A methionine on one helix of the target, a PRD domain-containing protein, lies between two of the binding loops of a nanobody, in a site that mixes greasy and charged side chains. Nothing here was measured in a laboratory: all structures and binding effects are computed.

Target sequence: MRRTVMDDQLALRIQLFREGGQVKPEVADFVAAELAALEAEGHLVTEATAAMLTSHLMMAVGRLLNGEPIEQFLTDDQVAAELADHPEAVVRARAVAARAERELGAALPESEINFLGMHLAVLARHSPPAATS

Starting nanobody: QVQLQESGGGLVQAGGSLRLSCAASRSDFITYEDNWYRQPPGMQRELVATIAGNDFTLYADSVKGRFTISRDRARNTVYLQMNSLKPEDTGVYYCNADMHTPESLMPQQYWGQGTQVTVSS

A model of the two together, with the target as the first chain:
């Protein structure tokens, strides 16, 4: 089992969002748990690799719980096309979204799930290389 | 692609002020977040300040109240105003942006080259 202690800088980012009033504690806890799960799966989860994934997920869930969801981005068709090459990231994004709905009542719109998928694809690219594919 | 160019670093006495600038080479990107990091001598790089796309700002506790991050969208520039500087603020300061261009929607991080800030007591 590899180390499971969250990167100090990434943990600080979450703490600052919570203490700054941008996200509720339950959203911060949810995001921290999701990052820990990604690290347990073998991803490299640090400030360098996951700062934007962390901020995006906190803000997306926070916007939704505040009644201010972003339902559609101008680039949604292009995002879907780019995600076609990253099926594992899409699967992970939908799993995260399903947990957000169950645990927080946050039913993320498709556009936010797709952008989460983009950030997860970036995370996978920065993680330790797998055996030959 | 996007290039980030830092300026404004230098040598300053404790208690003094500096303003760092980070200019982007294009105006047609979509920014998710702009950050300032610093690397003190012999230490790992650390987050100093963040400004999100909705202009929400965050600061490390060590700089809160003394540093201000801001953005000028017309000039494609992010600033770090540093007041009441202390010797502990010495380090190389890097700007960082997570963004994409119209050509590709995959988010990418862009880094400046770093600018030295030295605070003498």
């Amino acid at each position: 089992m590899r180390r499971t202690v969250m990167d100090d800088q990434l943990a600080l980012r979450i703490q600052l969002f919570r203490e700054g009033g941008q996200v509720k504690p339950e959203v911060a806890d949810f995001v921290a748990a999701e990052l820990a799960a990604l690290e347990a799966e073998g991803h490299l989860v640090t400030e360098a690799t996951a700062a934007m994934l962390t901020s995006h997920l906190m803000m997306a869930v926070g916007r939704l719980l505040n009644g201010e969801p972003i339902e559609q981005f101008l680039t949604d068709d292009q995002v879907a096309a780019e995600l076609a090459d990253h099926p594992e990231a899409v699967v992970r994004a939908r799993a995260v979204a399903a947990r957000a709905e169950r645990e927080l009542g946050a039913a993320l719109p498709e556009s936010e799930i797709n952008f989460l998928g983009m950030h997860l694809a970036v995370l996978a690219r920065h993680s330790p290389p797998a055996a030959t594919s | 692609q996007v290039q980030l160019q830092e300026s404004g670093g230098g040598l300053v006495q404790a208690g003094g002020s500096l303003r760092l600038s980070c200019a982007a080479s294009r105006s047609d990107f979509i920014t998710y977040e702009d950050n300032w990091y610093r690397q003190p001598p012999g230490m790992q790089r650390e987050l100093v300040a963040t400004i999100a796309g909705n202009d929400f700002t965050l600061y490390a506790d060590s700089v809160k109240g003394r540093f201000t991050i801001s953005r000028d969208r017309a000039r494609n520039t992010v600033y770090l105003q540093m007041n009441s500087l202390k010797p502990e603020d010495t380090g190389v300061y890097y700007c960082n942006a997570d963004m994409h261009t119209p050509e590709s929607l995959m988010p990418q991080q862009y880094w400046g080259q770093g600018t030295q800030v030295t605070v003498s007591s």

Numbering is sequential along each chain, without an antibody scheme. Mutations are always in the nanobody, and the residues it touches are the target's. Each round modifies the running best and is compared with it.

The first round is E33S+L105T+P107F. In CDR1, Glu33 forms a salt bridge with the target's Arg13, hydrogen-bonds to Ser55 and rests on Met52, that methionine. In CDR3, Leu105 lies against Gln78, Val79 and Glu82, and Pro107 against Met118, His119 and Val122. Predicted binding is reduced. The model cannot place the variant reliably, so the cause is unclear.

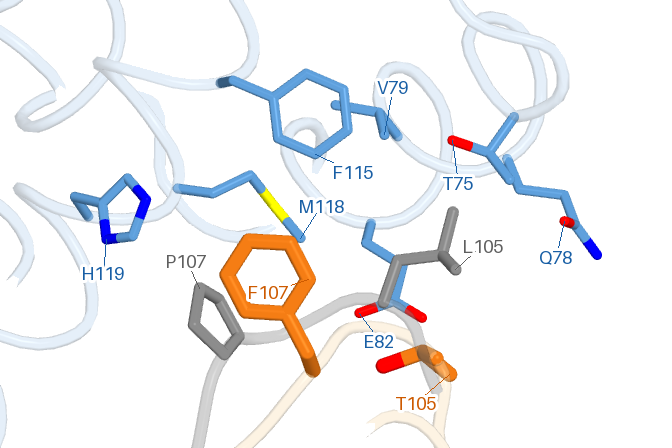
L105T and P107F, laid onto the earlier pose near Gln78, Glu82 and Met118, with old side chains gray, new ones orange and target residues blue. Here and below, any dashes link polar atoms that lie close in one sampled model; the text goes by what most predictions agree on, which may be fewer bonds.

F56I+L105S replaces CDR2's Phe56, which touches Gln22, and Leu105, on Gln78, Val79 and Glu82. This variant is less likely to bind, by the model. Its pose is also uncertain, though serine plausibly covers too little of the leucine's patch.

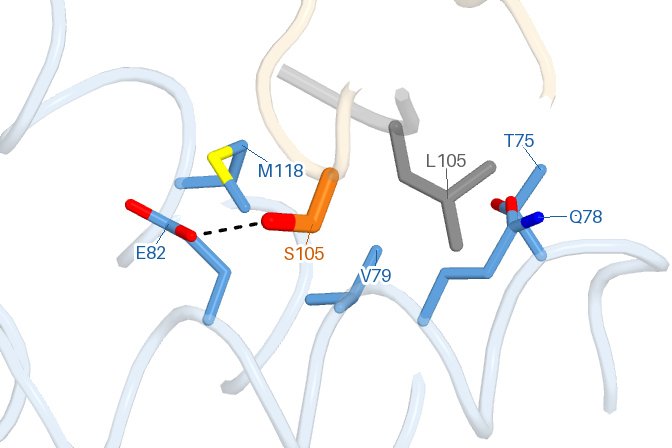
L105S beside the target's Gln78, Val79 and Glu82.

D98T+P107K changes CDR3, where Asp98 meets Met52 and Pro107 meets Met118, His119 and Val122. Predicted binding is sharply reduced. No trustworthy pose emerges, but lysine would bring charge to a largely nonpolar surface and remove proline's backbone constraint.

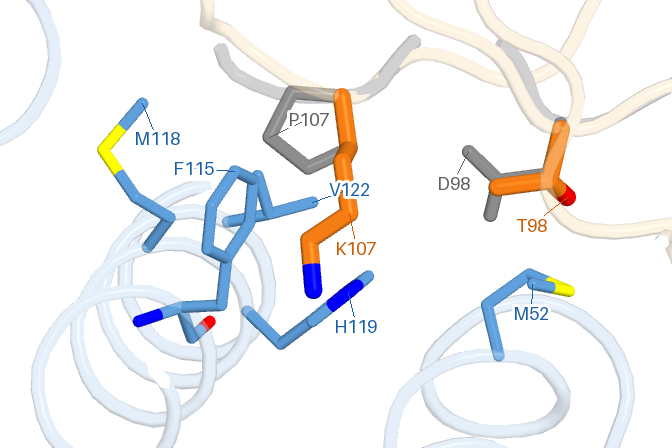
P107K and D98T, laid onto the earlier pose near Met52, Met118, His119 and Val122.

E33W+M106L alters Glu33, the partner of Arg13, Met52 and Ser55, and CDR3's Met106, which touches Glu82 and Met118. Predicted binding is improved, making this the running best. Trp33 spreads over Met52, Ser55 and Met59, while Leu106 reaches Glu82 and Val122. Nonpolar contact may be worth more here than the lost salt bridge, though either mutation could be responsible.

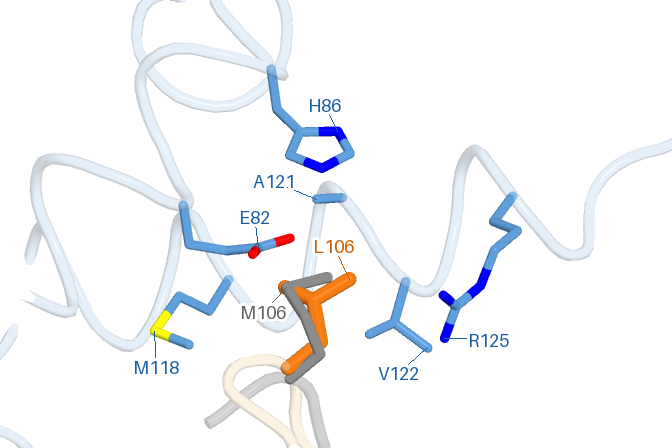
M106L among the target's Glu82, Met118 and Val122.

G53P+Q108E changes CDR2's Gly53 and CDR3's Gln108, neither in steady contact with the target. By the model, the result is more likely to bind, and both mutations are kept. Pro53 settles against Phe73, and Glu108 touches Val122, forms a salt bridge with Arg125 and hydrogen-bonds to His126. Both positions probably contribute, and proline may also stiffen its loop.

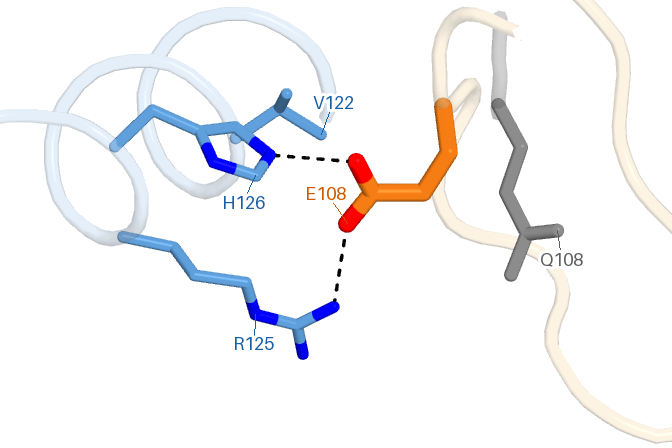
Q108E beside the target's Val122, Arg125 and His126.

Next comes A52L+N54D in CDR2. Ala52 has no stable partner, and Asn54 only grazes Met59, Arg63 and Glu71. Predicted binding is reduced. Leu52 reaches Phe17 and Met59 as the nanobody's Trp33 loses them, and Asp54 pairs with Arg63. These reasonable-looking contacts do not explain the result.

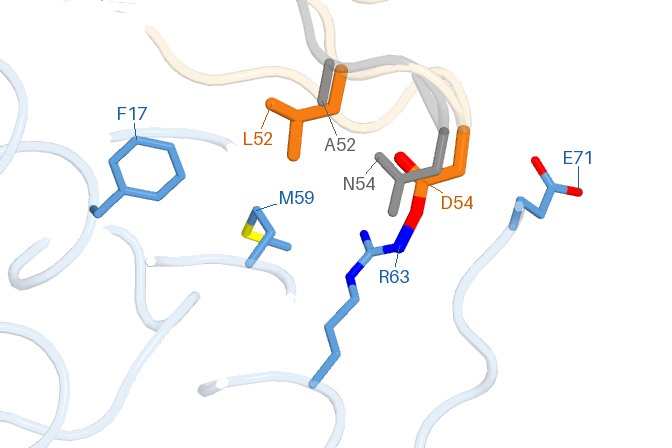
N54D and A52L near the target's Phe17, Met59 and Arg63.

L58F+Y59L+L105S replaces CDR2's Leu58, on Leu16 and Phe17, and Tyr59, which brushes Leu16, along with Leu105, now on Leu74, Gln78 and Glu82. The variant is much less likely to bind, by the model. Phe58 adds Gln22 and Met59 and Leu59 still brushes Leu16, but Ser105 hardly reaches the target. The lost leucine packing at 105 is a likely cost.

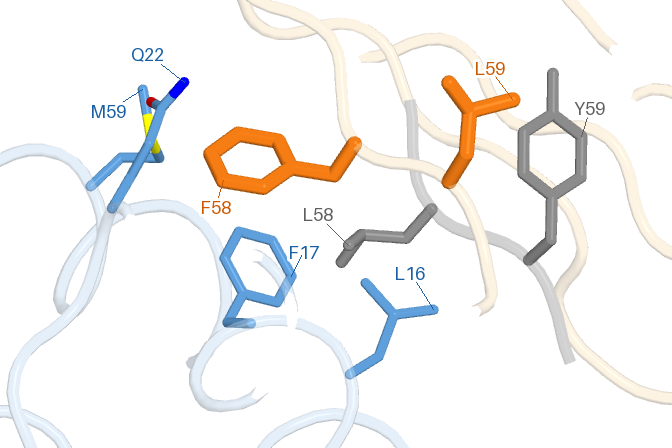
L58F and Y59L near the target's Leu16, Phe17, Gln22 and Met59.

A52L+D98A again changes the contact-free Ala52, this time with Asp98, which lies on the target's Met52. Predicted binding is improved, and this becomes the running best. Leu52 again takes over Phe17 and Met59, while Ala98 keeps the methionine contact. Since A52L fared differently alongside N54D, removing a charge beside the methionine may be what helps.

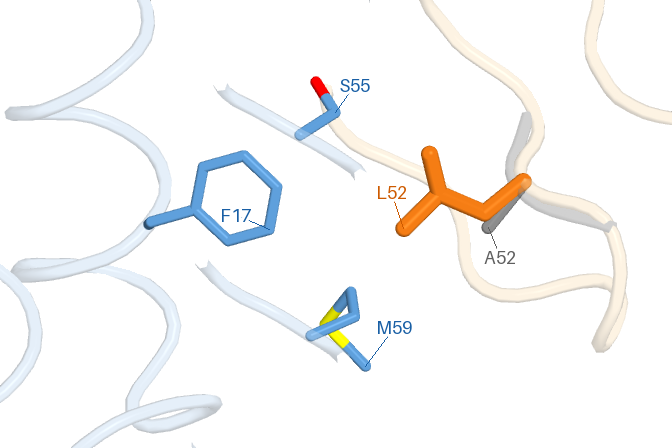
A52L near the target's Phe17, Ser55 and Met59.

In W33M+N54D+F56R, the outgoing Trp33 touches Met52 and His119, Asn54 skims Met59, Arg63 and Glu71, and Phe56 contacts Gln22 and Met59. The model finds this design more likely to bind, so all three mutations carry forward. Met33 fits against Ala51 and Met52, and Asp54 pairs with Arg63. Arg56 retains Met59, hydrogen-bonds to Gln22 and forms a salt bridge with Glu68, despite lying near the positive Arg63. Charge matching plausibly helps, but no mutation is tested alone.

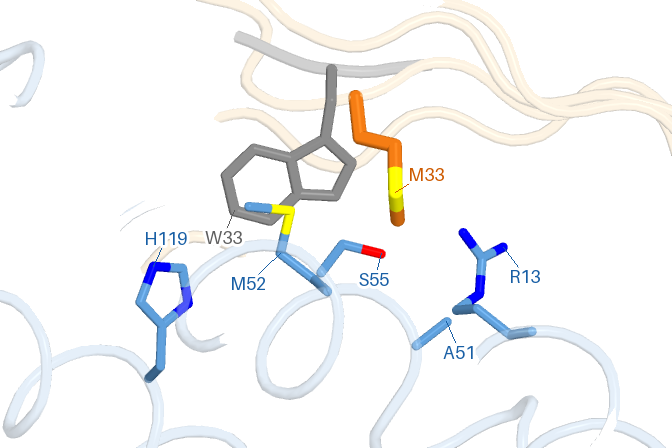
W33M near the target's Ala51, Met52 and His119.

L106I+P107V changes Leu106, on Glu82, Met118 and Val122, and Pro107, on Met118, His119 and Val122. Predicted binding is reduced. Ile106 keeps only Glu82 and Val107 only His119, and the nanobody's Gln109 loses its hydrogen bond to the Ala48 backbone. Side chains that branch close to the backbone seem to fit poorly here.

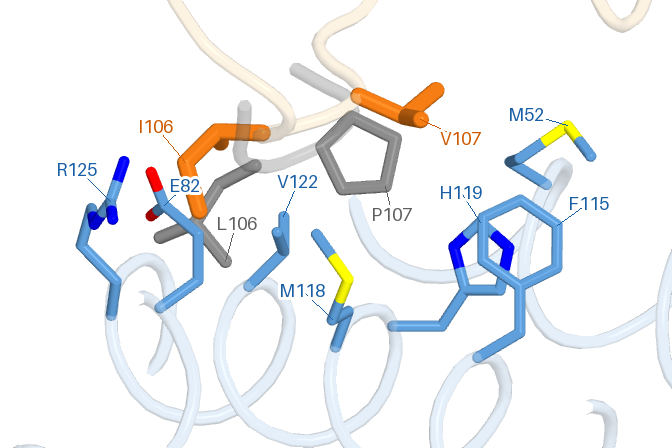
L106I and P107V near the target's Glu82, Met118, His119 and Val122.

D54E+E108L replaces Asp54, paired with Arg63, and Glu108, paired with Arg125 and His126. Binding becomes less likely, by the model. The longer Glu54 ends up near the similarly charged Glu71, and Leu108 makes only nonpolar contact with Val122 and Arg125. The lost salt bridges probably account for the decline.

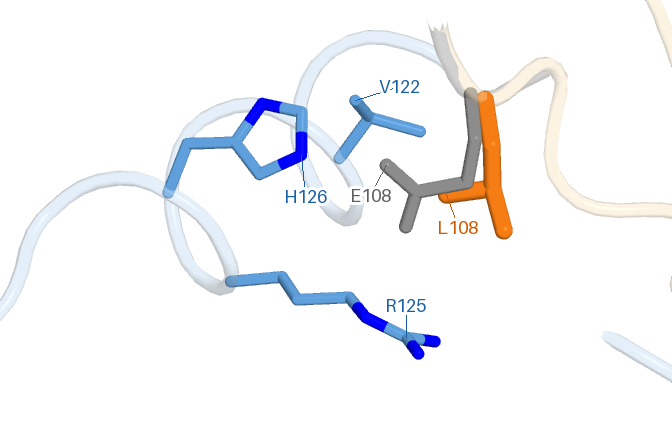
E108L beside the target's Val122, Arg125 and His126.

R56E+Y59F reverses the charge of Arg56, which engages Gln22, Met59 and Glu68, and trims Tyr59, at the edge of Leu16. Predicted binding is reduced. Phe59 stays peripheral, while Glu56 pairs with Arg63 but gives up the arginine's partners, apparently a poor exchange.

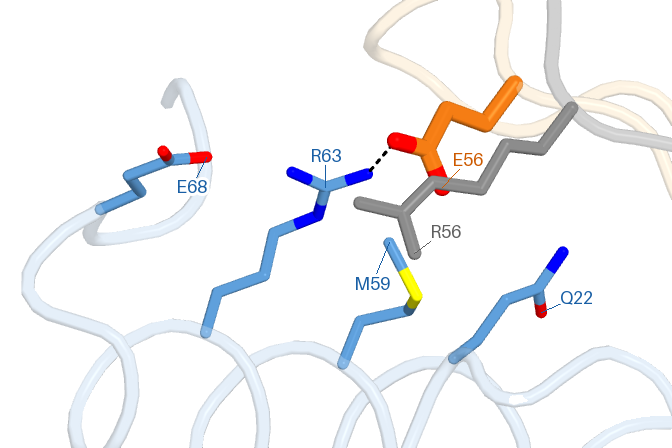
R56E among the target's Gln22, Met59, Arg63 and Glu68.

T50W+L105Y enlarges CDR2's Thr50, hydrogen-bonded to Arg13, and Leu105, on Leu74, Gln78 and Glu82. Predicted binding is greatly reduced. Trp50 covers Arg13, Leu16 and Phe17 without that hydrogen bond. Tyr105 touches Thr75 and Glu82 and bonds to Gln78, but leaves Leu74. The added bulk may not compensate for those losses.

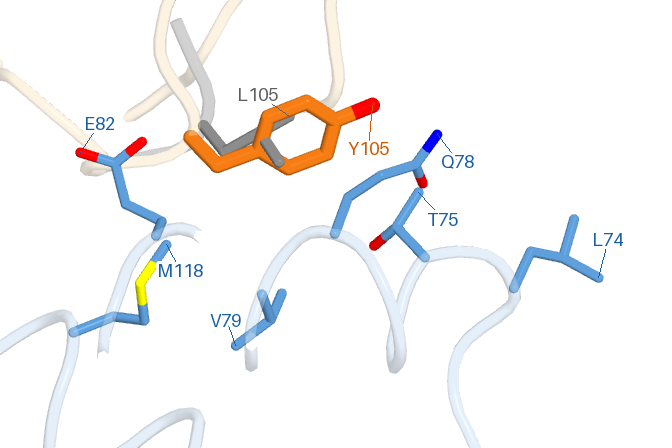
L105Y near the target's Leu74, Thr75, Gln78 and Glu82.

Y32Q+D54T+L105I alters CDR1's Tyr32, which contacts Met52, Phe73 and Phe115, plus Asp54 at Arg63 and Leu105 at Leu74, Gln78 and Glu82. By the model, this variant is far less likely to bind. Gln32 and Thr54 scarcely touch the target, Ile105 shifts from Leu74 toward Val79 and Met118, and the nanobody's Pro53 leaves Phe73. Losing aromatic packing and a salt bridge together is probably costly.

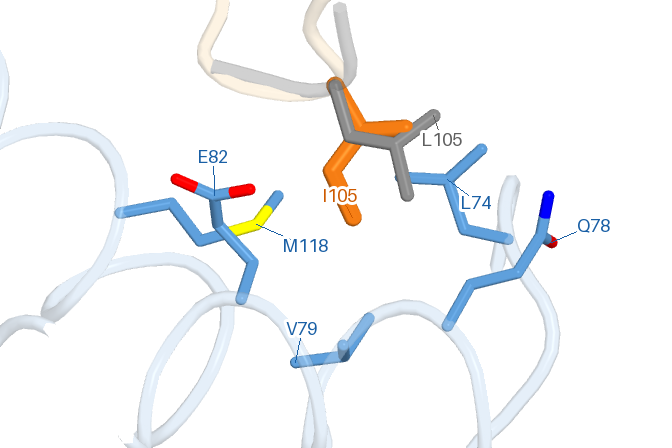
L105I near the target's Leu74, Val79, Glu82 and Met118.

M33D+L52Y replaces Met33, on Ala51 and Met52, and Leu52, on Phe17 and Met59. Predicted binding is strongly reduced. Without a dependable pose, one can only suspect that a charge and a bulky ring suit these nonpolar spots badly.

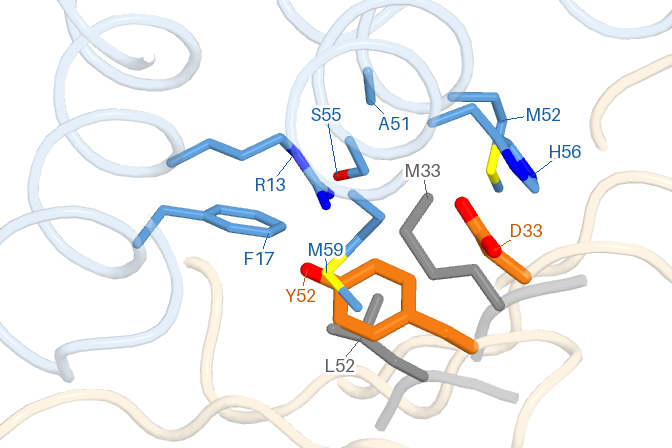
L52Y and M33D near the target's Phe17, Ala51, Met52 and Met59.

Y32D+H100W changes Tyr32, on Met52, Phe73 and Phe115, and CDR3's His100, on Leu74. The model makes binding much less likely. Trp100 adds Phe115 and Met118, but Asp32 merely brushes His56 and His119, and the nanobody's Pro53 again loses Phe73. The tyrosine ring appears hard to replace.

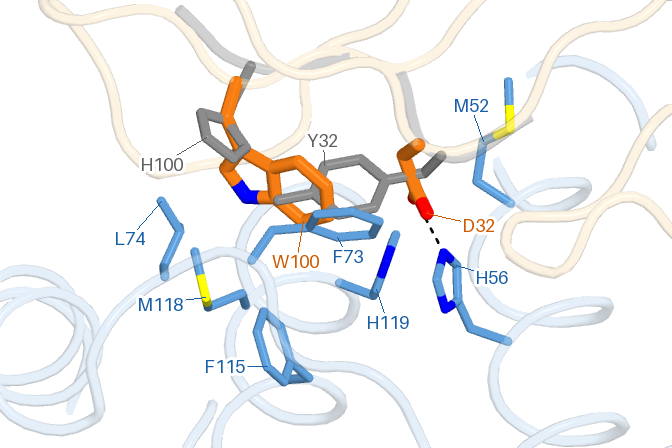
Y32D and H100W near the target's Met52, Phe73, Leu74 and Phe115.

H100V+L106Y swaps His100, on Leu74, and Leu106, on Glu82, Met118 and Val122. Predicted binding is reduced. Tyr106 keeps those partners, adds Ala121 and hydrogen-bonds to Glu82 and His86, while Val100 nearly loses Leu74. That loss may matter, but the contacts give no clear explanation.

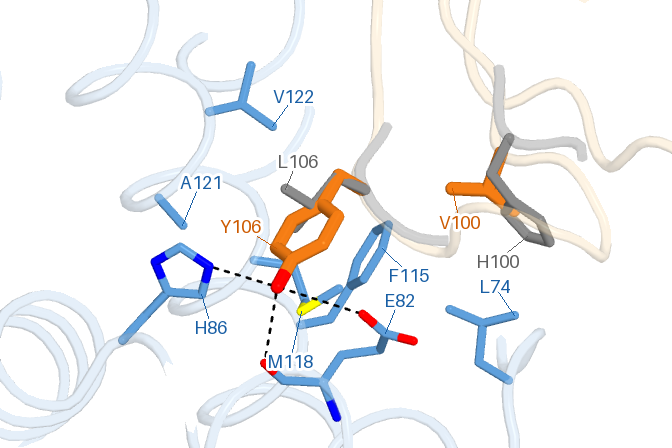
L106Y and H100V near the target's Leu74, Glu82, His86 and Val122.

L58Y+H100R replaces Leu58, on Leu16 and Phe17, and His100, on Leu74. The variant is far less likely to bind, by the model. Tyr58 keeps Phe17 but trades Leu16 for a hydrogen bond to Gln22. Arg100 still touches Leu74, yet the nanobody's Leu105 loses Leu74 and Gln78, and its Pro107 loses His119. Disturbed packing in both loops is a plausible cause.

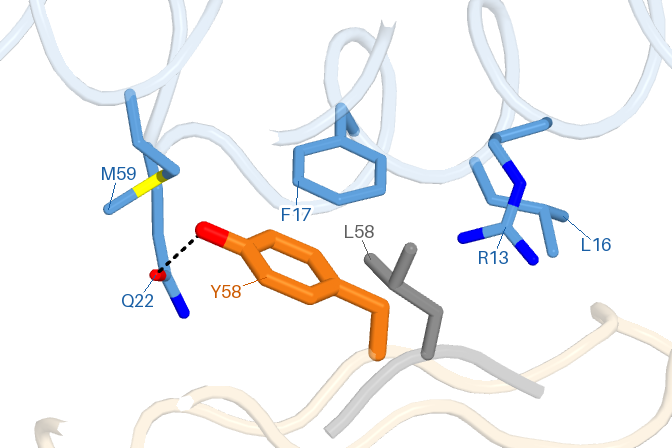
L58Y near the target's Leu16, Phe17 and Gln22.

The overall best comes from the ninth round and carries E33M+A52L+G53P+N54D+F56R+D98A+M106L+Q108E. Its predicted binding is greatly improved over the start, and its modelled interface is confident.

Final nanobody: QVQLQESGGGLVQAGGSLRLSCAASRSDFITYMDNWYRQPPGMQRELVATILPDDRTLYADSVKGRFTISRDRARNTVYLQMNSLKPEDTGVYYCNAAMHTPESLLPEQYWGQGTQVTVSS

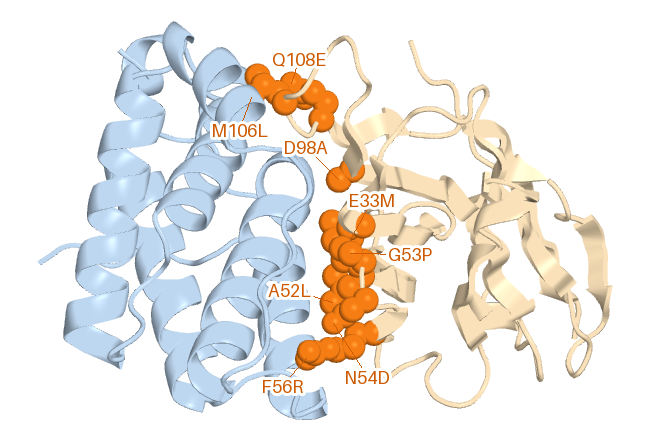
The final complex, with the target pale blue, the nanobody pale orange and side chains that differ from the start as orange spheres.

The predictions favor a nonpolar core with matched charges around it, although every mutation was judged in combination. Around the target's Met52, Phe73 and Phe115, they favor a nanobody with Tyr32, a hydrophobic residue at 33, Pro53 and a small, uncharged residue at 98. Leucines at 52 and 58 cover the target's Leu16, Phe17 and Met59. In CDR3, His100, Leu105, Leu106 and Pro107 suit the surface formed by Leu74, Gln78, Glu82, Met118 and Val122.

Among polar contacts, the predictions favor the nanobody's Thr50 facing Arg13, Asp54 facing Arg63, Arg56 facing Gln22 and Glu68, and Glu108 facing Arg125 and His126. They disfavor designs with aspartate at 32 or 33, larger rings at 50, 52 or 58, or replacements for His100, Leu105 or Pro107, even when these add contacts.